# Mutating a nanobody against a Mucilaginibacter bulb-type lectin domain-containing protein

Target sequence: MRYTIDLNKITLANGYSIEFNYKIKKTLTVHDVVIIVIDPPYDVIYNYNVFAISLTGDFLWRIGEIGSYCWESDHCPYVEAIVNENHELVLFNWCDTAVIVNYQTGQVIRTYQTK

Starting nanobody: EVQLVESGGGLVQAGGSLRLSCVASGITVGNSILAWYRQPPGNERDWVATISGTSANYADSVKGRFTVSRDNAKNTLYLQMNSLEPEDTATYYCWDYTRDIWGQGTLVTVSS

Co-folded model of the target and the binder:
């Protein structure tokens, strides 16, 4: 088992743990990168809610750290993460936007609207 | 309640060294994603270094000169700054990525 989840806490196989301020909604491992989607309360604006760490707990990136996506006044947290048919990491937010992200760096490659 | 309190700033001559401290309460430094940022006078906050897990990452402008570390027994994050340059003049802030919490900052002034 590579890691365990208990509410807001992820514990890695080496015993290192990270506690977030809100419940972990979903995790996804892409090669050696753990993608973590945080589930903020409905009444909190927390749109940069995706983190990536190594299997030893080293911080790799947080979504939105490279550029400002100005959804700060809207409740648009990410709610899902998948790897698509082209082996790309895709994040889906609450506001019908899909974001294709470099899984190693967190750089946003492109976005599109979902229907 | 979570608090981060920076200290150790001051006036230092170019080429000198300084160690900043960030004492945390309400969190455990050892299981948090923590960073140092700095805000030069009249400018935006710039990322300096991040520590989590077993390693740390640094901005290119400080690599080889600055070292971030933790002391879990004292629940404290440190920034060791060596070979300081006037361009390092800034207010230095401790940041908790996992909780989006800033410290109040500590001013570092590097004179020629």
């Amino acid at each position: 088992m590579r890691y365990t989840i208990d509410l807001n806490k992820i514990t890695l196989a080496n015993g290192y743990s990270i506690e977030f301020n809100y419940k972990i909604k979903k995790t996804l491992t892409v090669h050696d990168v753990v993608i973590i989607v945080i589930d903020p309360p409905y009444d909190v604006i927390y749109n940069y809610n995706v983190f990536a760490i190594s299997l030893t707990g080293d911080f790799l990136w947080r979504i939105g750290e490279i550029g400002s996506y100005c959804w700060e006044s809207d409740h648009c947290p990410y709610v899902e993460a998948i790897v698509n048919e082209n082996h790309e990491l895709v994040l889906f937010n609450w506001c019908d936007t899909a974001v294709i992200v470099n899984y190693q760096t967190g750089q946003v490659i492109r976005t599109y609207q979902t229907k | 309640e979570v608090q981060l309190v920076e200290s150790g700033g001051g006036l230092v001559q170019a080429g000198g060294s300084l160690r900043l401290s960030c004492v945390a309460s309400g969190i455990t430094v050892g299981n948090s994603i923590l960073a140092w940022y700095r805000q030069p006078p009249g400018n935006e906050r710039d990322w300096v270094a991040t520590i989590s897990g077993t390693s740390a990452n640094y901005a290119d402008s400080v690599k080889g000169r600055f070292t971030v570390s933790r002391d879990n027994a004292k629940n404290t994050l440190y920034l060791q700054m060596n070979s300081l340059e006037p361009e390092d003049t800034a207010t230095y802030y401790c940041w908790d990525y996992t909780r989006d919490i800033w410290g109040q900052g500590t001013l570092v002034t590097v004179s020629s």

The target, possibly one domain of the full protein, presents a site made of strands and loops. The nanobody's CDR1 hydrogen-bonds to target Tyr16 and Glu19, CDR2 lies against target Gly57, Asp58 and Phe59, and CDR3 reaches target Phe20, Asn21, Phe59 and Arg62.

All structures and binding effects here are computed, not measured, and may be mistaken. Numbering is sequential along each chain, with no antibody scheme, and residues belong to the binder unless marked as the target's. Each design is made from the template, the best design so far, and its mutations carry forward only if it becomes the new template.

## Design 1: glutamate in place of Ser32, arginine in place of Ile33

Ser32 grazes target Tyr16, and Ile33 rests against target Ile18 and Phe59. Predicted binding after these mutations is much weaker. No reliable pose emerges, but a charged residue plausibly suits that hydrophobic patch poorly.

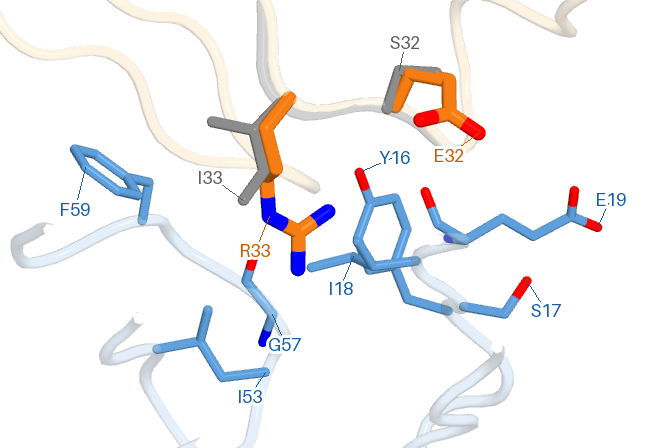
Glu32 and Arg33 overlaid on the template's pose near target Tyr16, Ile18 and Phe59, with old side chains gray, new ones orange and target residues blue. Throughout, dashed lines are the polar contacts of just the one model drawn; some don't hold up in repeat predictions, and the text doesn't count them.

## Design 2: arginine in place of Gly30, tyrosine in place of Gly53, alanine in place of Thr98

Both glycine backbones hydrogen-bond to target Tyr16, and Gly53 also bonds to target Gly57. Thr98 contacts target Phe20. The binder is expected to show a large loss in affinity relative to the template.

Tyr53 lies against target Tyr16, but Asn31, Ser52 and Arg70 lose their original hydrogen bonds as others form. Replacing two flexible glycines may shift the loops unfavorably.

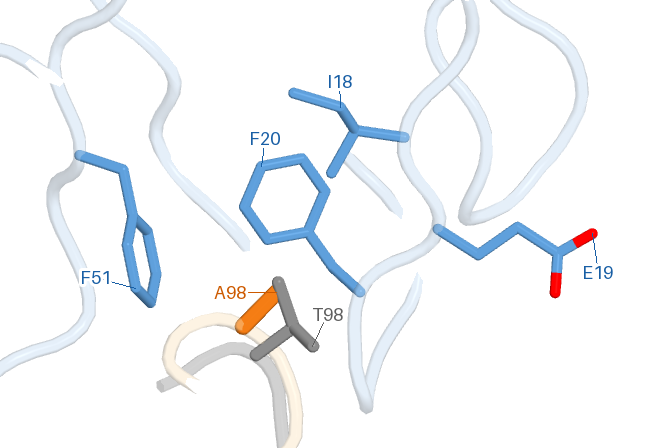
Alanine in place of Thr98, near target Phe20 and Phe51.

## Design 3: valine in place of Asn31, lysine in place of Ser52

Asn31 pairs backbones with target Glu19. Ser52 hydrogen-bonds to target Gly57 and sits against target Asp58 and Phe59. This variant's modelled interface binds far worse. With no dependable pose, crowding by the long lysine is only a guess.

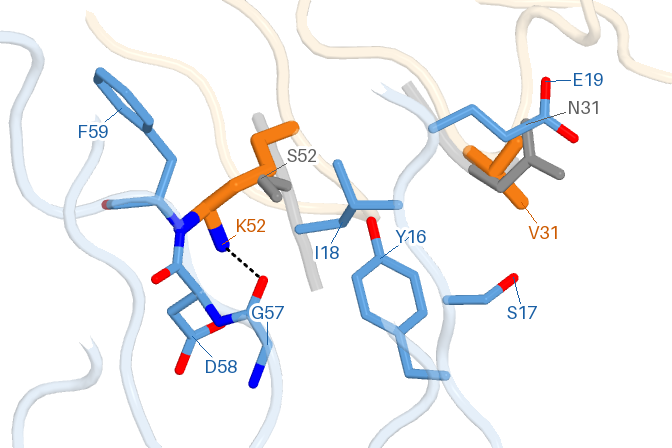
Val31 and Lys52, with target Glu19, Asp58 and Phe59.

## Design 4: histidine in place of Gly53, phenylalanine in place of Arg99

Gly53 makes only backbone bonds, while Arg99 touches target Asn21 and bonds to the backbone of target Glu19. Predicted binding is improved, and this design becomes the template.

His53 lies against target Tyr16 and Gly57 and hydrogen-bonds to target Thr56 and Asp58. Phe99 covers target Phe20 and Asn21, while Asn31 and Ser52 change bonding partners. Both rings probably bury more surface, though their contributions cannot be separated.

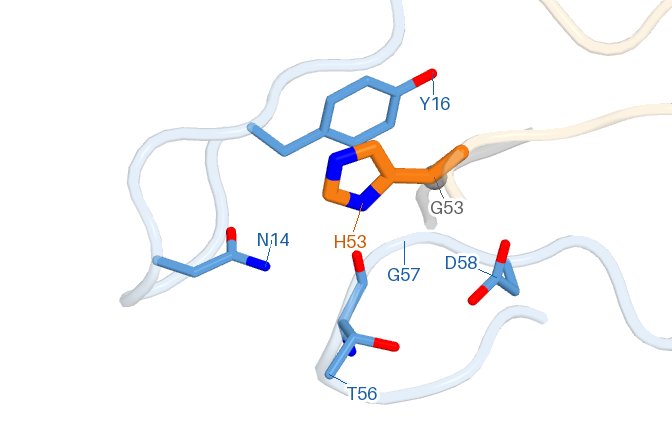
Histidine in place of Gly53, near target Tyr16, Thr56 and Asp58.

## Design 5: threonine in place of Ser32, tyrosine in place of His53, asparagine in place of Phe99

Ser32 skims target Tyr16, His53 bonds to the backbone of target Thr56, and Phe99 covers target Phe20 and Asn21. The calculation suggests much poorer binding.

Thr32 stays peripheral, Tyr53 lacks the bond to target Thr56, and Asn99 hardly reaches target Asn21. Lost packing at position 99 is a likely contributor.

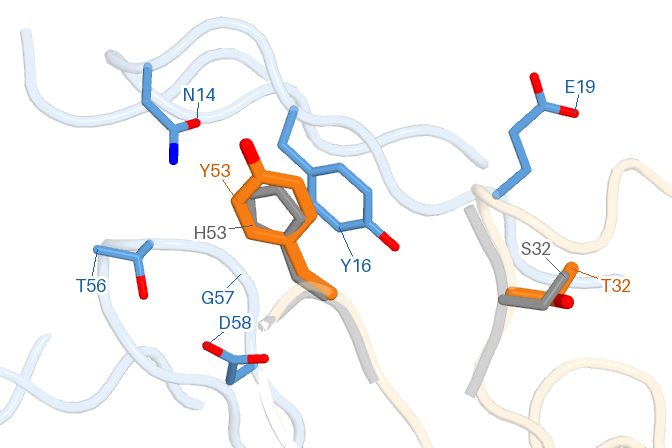
Thr32 and Tyr53, with target Tyr16, Thr56 and Asp58.

## Design 6: arginine in place of Thr98, leucine in place of Phe99

Both original residues contact target Phe20 and Asn21. The binder is predicted to lose much of the template's affinity. Its pose is uncertain, but arginine may be too long and too charged for the surface around target Phe20.

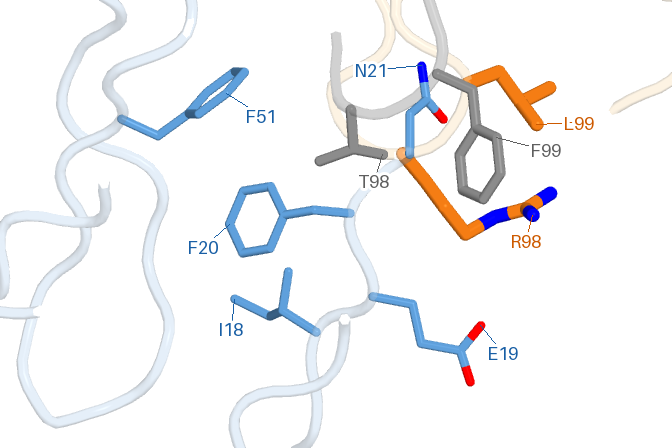
Arg98 and Leu99, with target Phe20, Asn21 and Phe51.

## Design 7: isoleucine in place of Thr98, glutamate in place of Asp100

Thr98 touches target Phe20 and pairs backbones with target Asn21. Asp100 meets target Tyr46 and forms a salt bridge with target Arg62. The modelled interface binds better, and both mutations enter the template.

Ile98 nestles against target Phe20, Asn21 and Phe51 and adds a backbone bond to target Tyr46. Glu100 keeps the salt bridge and now also lies along target Arg62. A more hydrophobic residue and a longer acid together seem to outweigh Phe99 leaving target Phe20.

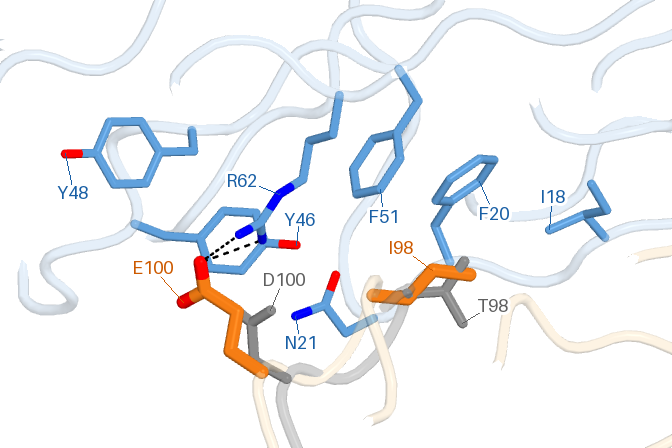
Ile98 and Glu100, with target Phe20, Tyr46, Phe51 and Arg62.

## Design 8: isoleucine in place of Asn31, valine in place of Ile33, phenylalanine in place of Ser52

Asn31 bonds to the backbone of target Ser17, Ile33 touches target Phe59, and Ser52 hydrogen-bonds to target Asp58 and Phe59. Computed binding is impaired.

Ile31 meets target Glu19, and Val33 retains target Phe59. Phe52 spreads widely across the site, but the serine's hydrogen bonds disappear, as do those from His53 to target Thr56 and Asp58. The added bulk apparently fails to repay these polar contacts.

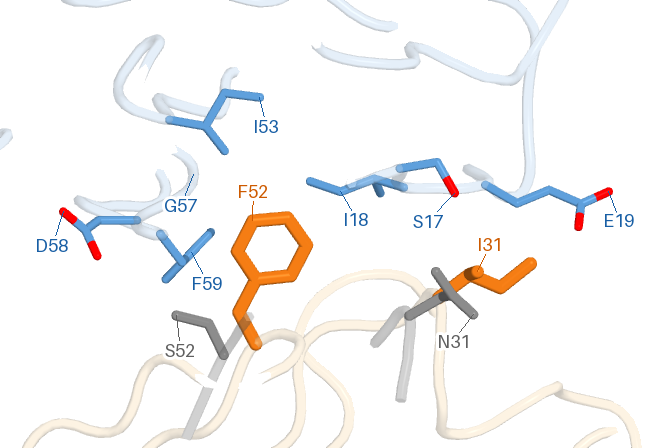
Ile31 and Phe52, with target Ile18, Glu19 and Phe59.

## Design 9: glycine in place of Ile33, glutamine in place of His53

Ile33 leans on target Phe59, while His53 engages target Tyr16, Thr56 and Asp58. Modelling suggests far poorer binding. No trustworthy pose results, though removing two packing side chains may leave the loops unsupported.

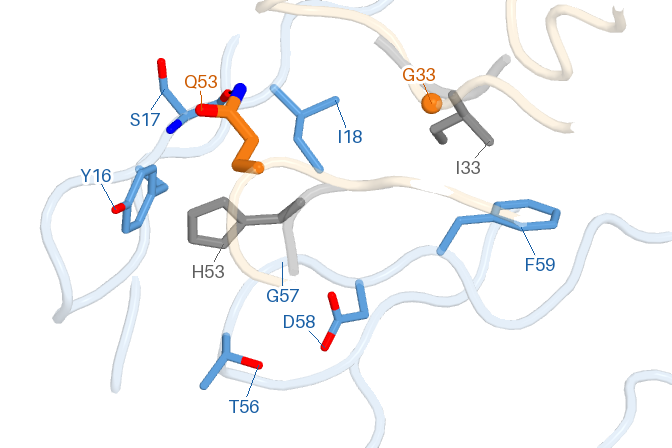
Gly33 and Gln53, with target Tyr16, Asp58 and Phe59.

## Design 10: tyrosine in place of Ile33, asparagine in place of Phe99, tyrosine in place of Glu100

The original residues contact target Phe59, Asn21 and Arg62, respectively. Predicted binding after the mutations is much weaker.

Tyr33 reaches further, to target Ile18 and Ile53 among others. However, Asn99 only brushes target Asn21, and Tyr100 reduces the salt bridge to a hydrogen bond. These CDR3 losses may dominate.

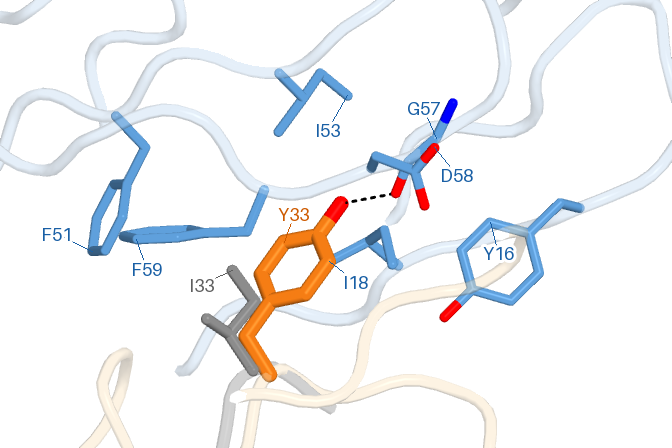
Tyrosine in place of Ile33, near target Ile18, Ile53 and Phe59.

## Design 11: tyrosine in place of His53, serine in place of Thr54, lysine in place of Asn57

His53 bonds to target Thr56 and Asp58, Thr54 bonds to target Asp58, and Asn57 has no lasting contact. The binder is expected to roughly match the template's affinity, so the template stays.

Tyr53 lies against target Asn14, Tyr16 and Gly57, Ser54 keeps the threonine's bonds, and Lys57 bonds to the backbone of target Phe59. The gains may offset the histidine's lost hydrogen bonds.

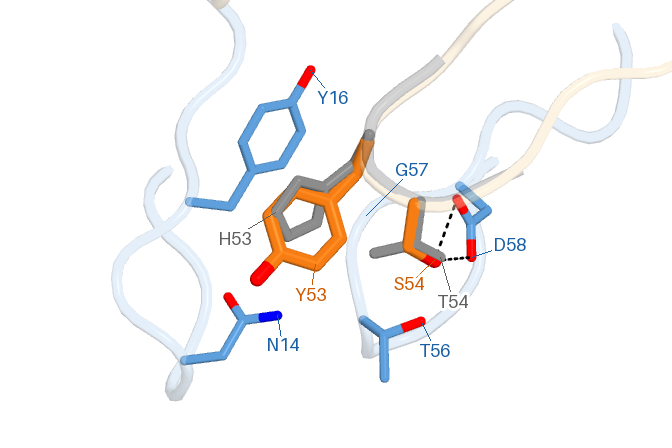
Tyr53 and Ser54, with target Asn14, Tyr16 and Asp58.

## Design 12: serine in place of Thr54, histidine in place of Phe99

Thr54 holds target Asp58 through backbone and hydroxyl, and Phe99 rests on target Asn21. The modelled interface binds about equally well.

Both replacements keep those contacts, although His53 loses its bond to target Thr56. A hydroxyl at 54 and a flat ring at 99 appear sufficient.

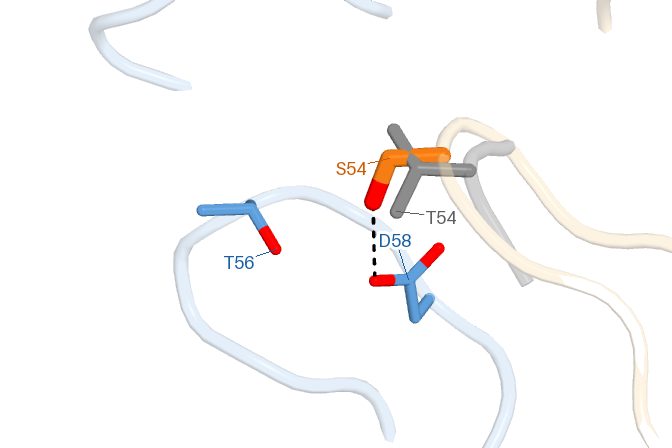
Serine in place of Thr54, near target Thr56 and Asp58.

## Design 13: alanine in place of Ser55, valine in place of Ile98

Ser55 bonds to target Asp58 through backbone and hydroxyl, and Ile98 contacts target Phe20, Asn21 and Phe51. Predicted binding is essentially preserved.

Val98 reproduces the isoleucine's contacts, and Ala55 keeps the backbone bond and packing. The hydroxyl at 55 therefore looks dispensable.

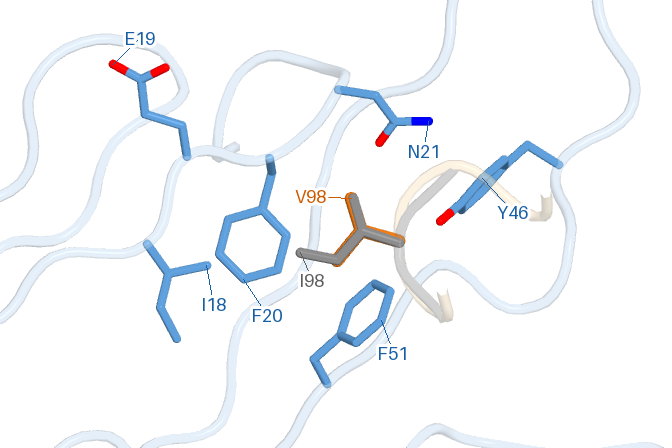
Valine in place of Ile98, near target Phe20, Asn21 and Phe51.

## Design 14: phenylalanine in place of His53, glycine in place of Glu100

His53 engages target Tyr16, Thr56 and Asp58, while Glu100 meets target Tyr46 and Arg62. The calculation points to much poorer binding.

Phe53 retains only target Tyr16, Gly100 cannot form the salt bridge, and Gly30 and Ile98 each lose a backbone bond. Since design 11 tolerates a similar ring at 53, losing the acid is the likelier cause.

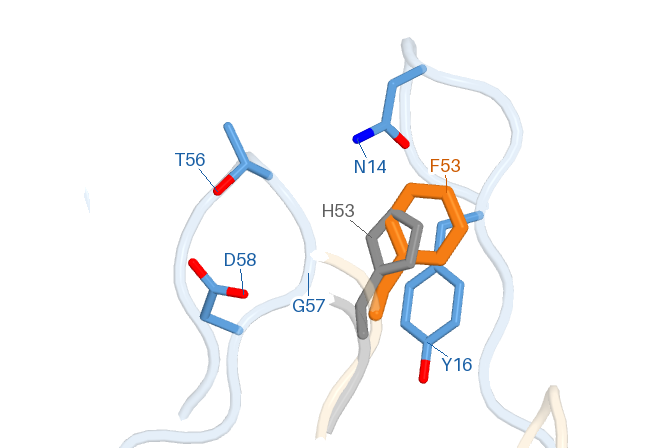
Phenylalanine in place of His53, near target Tyr16, Thr56 and Asp58.

## Design 15: lysine in place of Asn31, alanine in place of Ser32, glycine in place of Ser55

Asn31 bonds to target Ser17, Ser32 grazes target Tyr16, and Ser55 holds target Asp58. Computed binding is weaker.

Ala32 remains marginal, Lys31 sits near target Lys9, and Gly55 almost lets go of target Asp58. Ser52 and His53 also lose a hydrogen bond each. Charge repulsion and a looser CDR2 could both contribute.

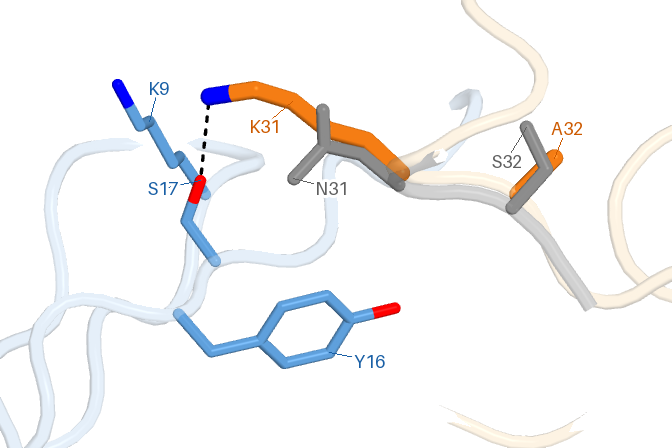
Lys31 and Ala32, with target Lys9, Tyr16 and Ser17.

## Design 16: threonine in place of Ser55, valine in place of Ile98

Ser55 hydrogen-bonds to target Asp58, and Ile98 sits against target Phe20, Asn21 and Phe51. Expected affinity is about level with the template's. Both replacements keep the same contacts, probably because each conserves the original chemistry.

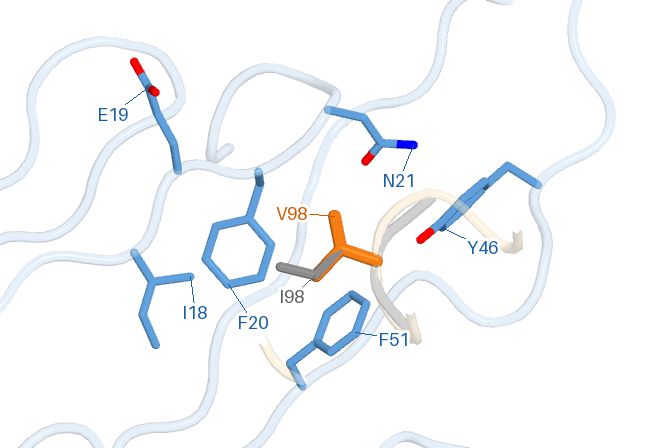
Valine in place of Ile98, beside target Phe20, Tyr46 and Phe51.

## Design 17: histidine in place of Thr54, phenylalanine in place of Ile98

Thr54 bonds to target Asp58, while Ile98 meets the rings of target Phe20 and Phe51. This variant's interface is predicted to bind far worse.

His54 leaves target Asp58 for target Tyr16, and neighboring His53 loses its hydrogen bonds. Phe98 extends to target Ile18 and Glu19. The larger side chains may push CDR2 out of its polar network.

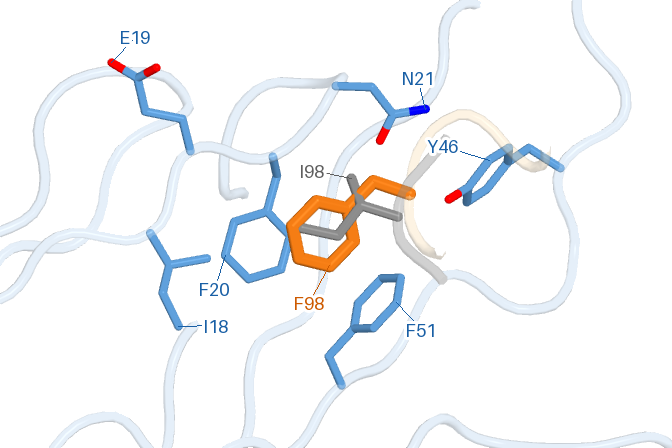
Phenylalanine in place of Ile98, near target Ile18, Glu19 and Phe20.

## Design 18: tyrosine in place of Gly30, alanine in place of Ser32, threonine in place of Ala56

The Gly30 backbone bonds to target Tyr16, which Ser32 only skims, and Ala56 has no stable contact. Predicted binding is improved, and all three mutations are kept.

Tyr30 preserves the backbone bond and adds packing against target Tyr16. Ala32 and Thr56 gain no contacts, and Ser52 no longer rests on target Asp58. Contact between the two tyrosines is the likeliest benefit, though no design isolates it.

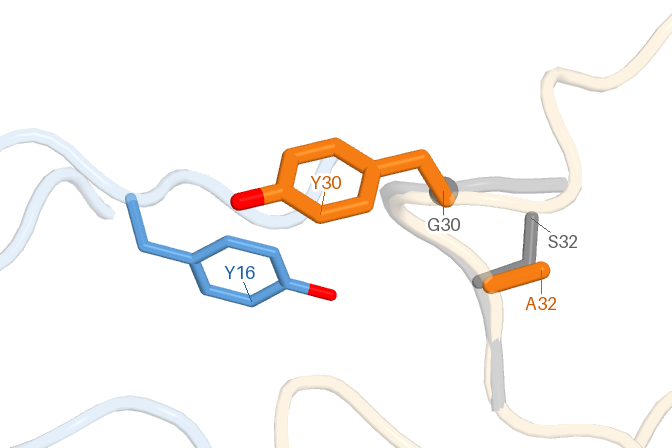
Tyr30 and Ala32, with target Tyr16.

## The resulting nanobody

Design 18 is the best overall, with a confidently modelled interface and far better predicted binding than the starting nanobody. It carries Tyr30, Ala32, His53, Thr56, Ile98, Phe99 and Glu100.

Final sequence: EVQLVESGGGLVQAGGSLRLSCVASGITVYNAILAWYRQPPGNERDWVATISHTSTNYADSVKGRFTVSRDNAKNTLYLQMNSLEPEDTATYYCWDYIFEIWGQGTLVTVSS

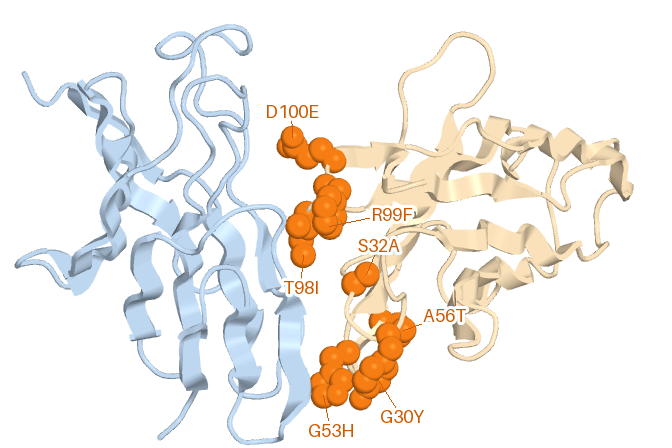
The whole final complex, with the target pale blue, the binder pale orange and side chains that differ from the start as orange spheres.

## What the target wants from a binder

In CDR3, the predictions favor a branched hydrophobic residue at 98, isoleucine or valine, against target Phe20 and Phe51. They also favor phenylalanine or histidine at 99 over target Asn21, and an acid at 100 paired with target Arg62.

Elsewhere, the best designs place rings at 53 and 30 against target Tyr16, while Ile33, Thr50 and Tyr97 cover target Phe59. Small residues suit the loop around target Asp58: serine at 52, serine or threonine at 54, and serine, threonine or alanine at 55.

The predictions disfavor designs with bulk at 52 or 54, arginine or phenylalanine at 98, asparagine at 99, no acid at 100, or lysine at 31 near target Lys9. The same holds for arginine or glycine at 33 and glycine at 55. Because every design combines mutations, each of these preferences remains an inference.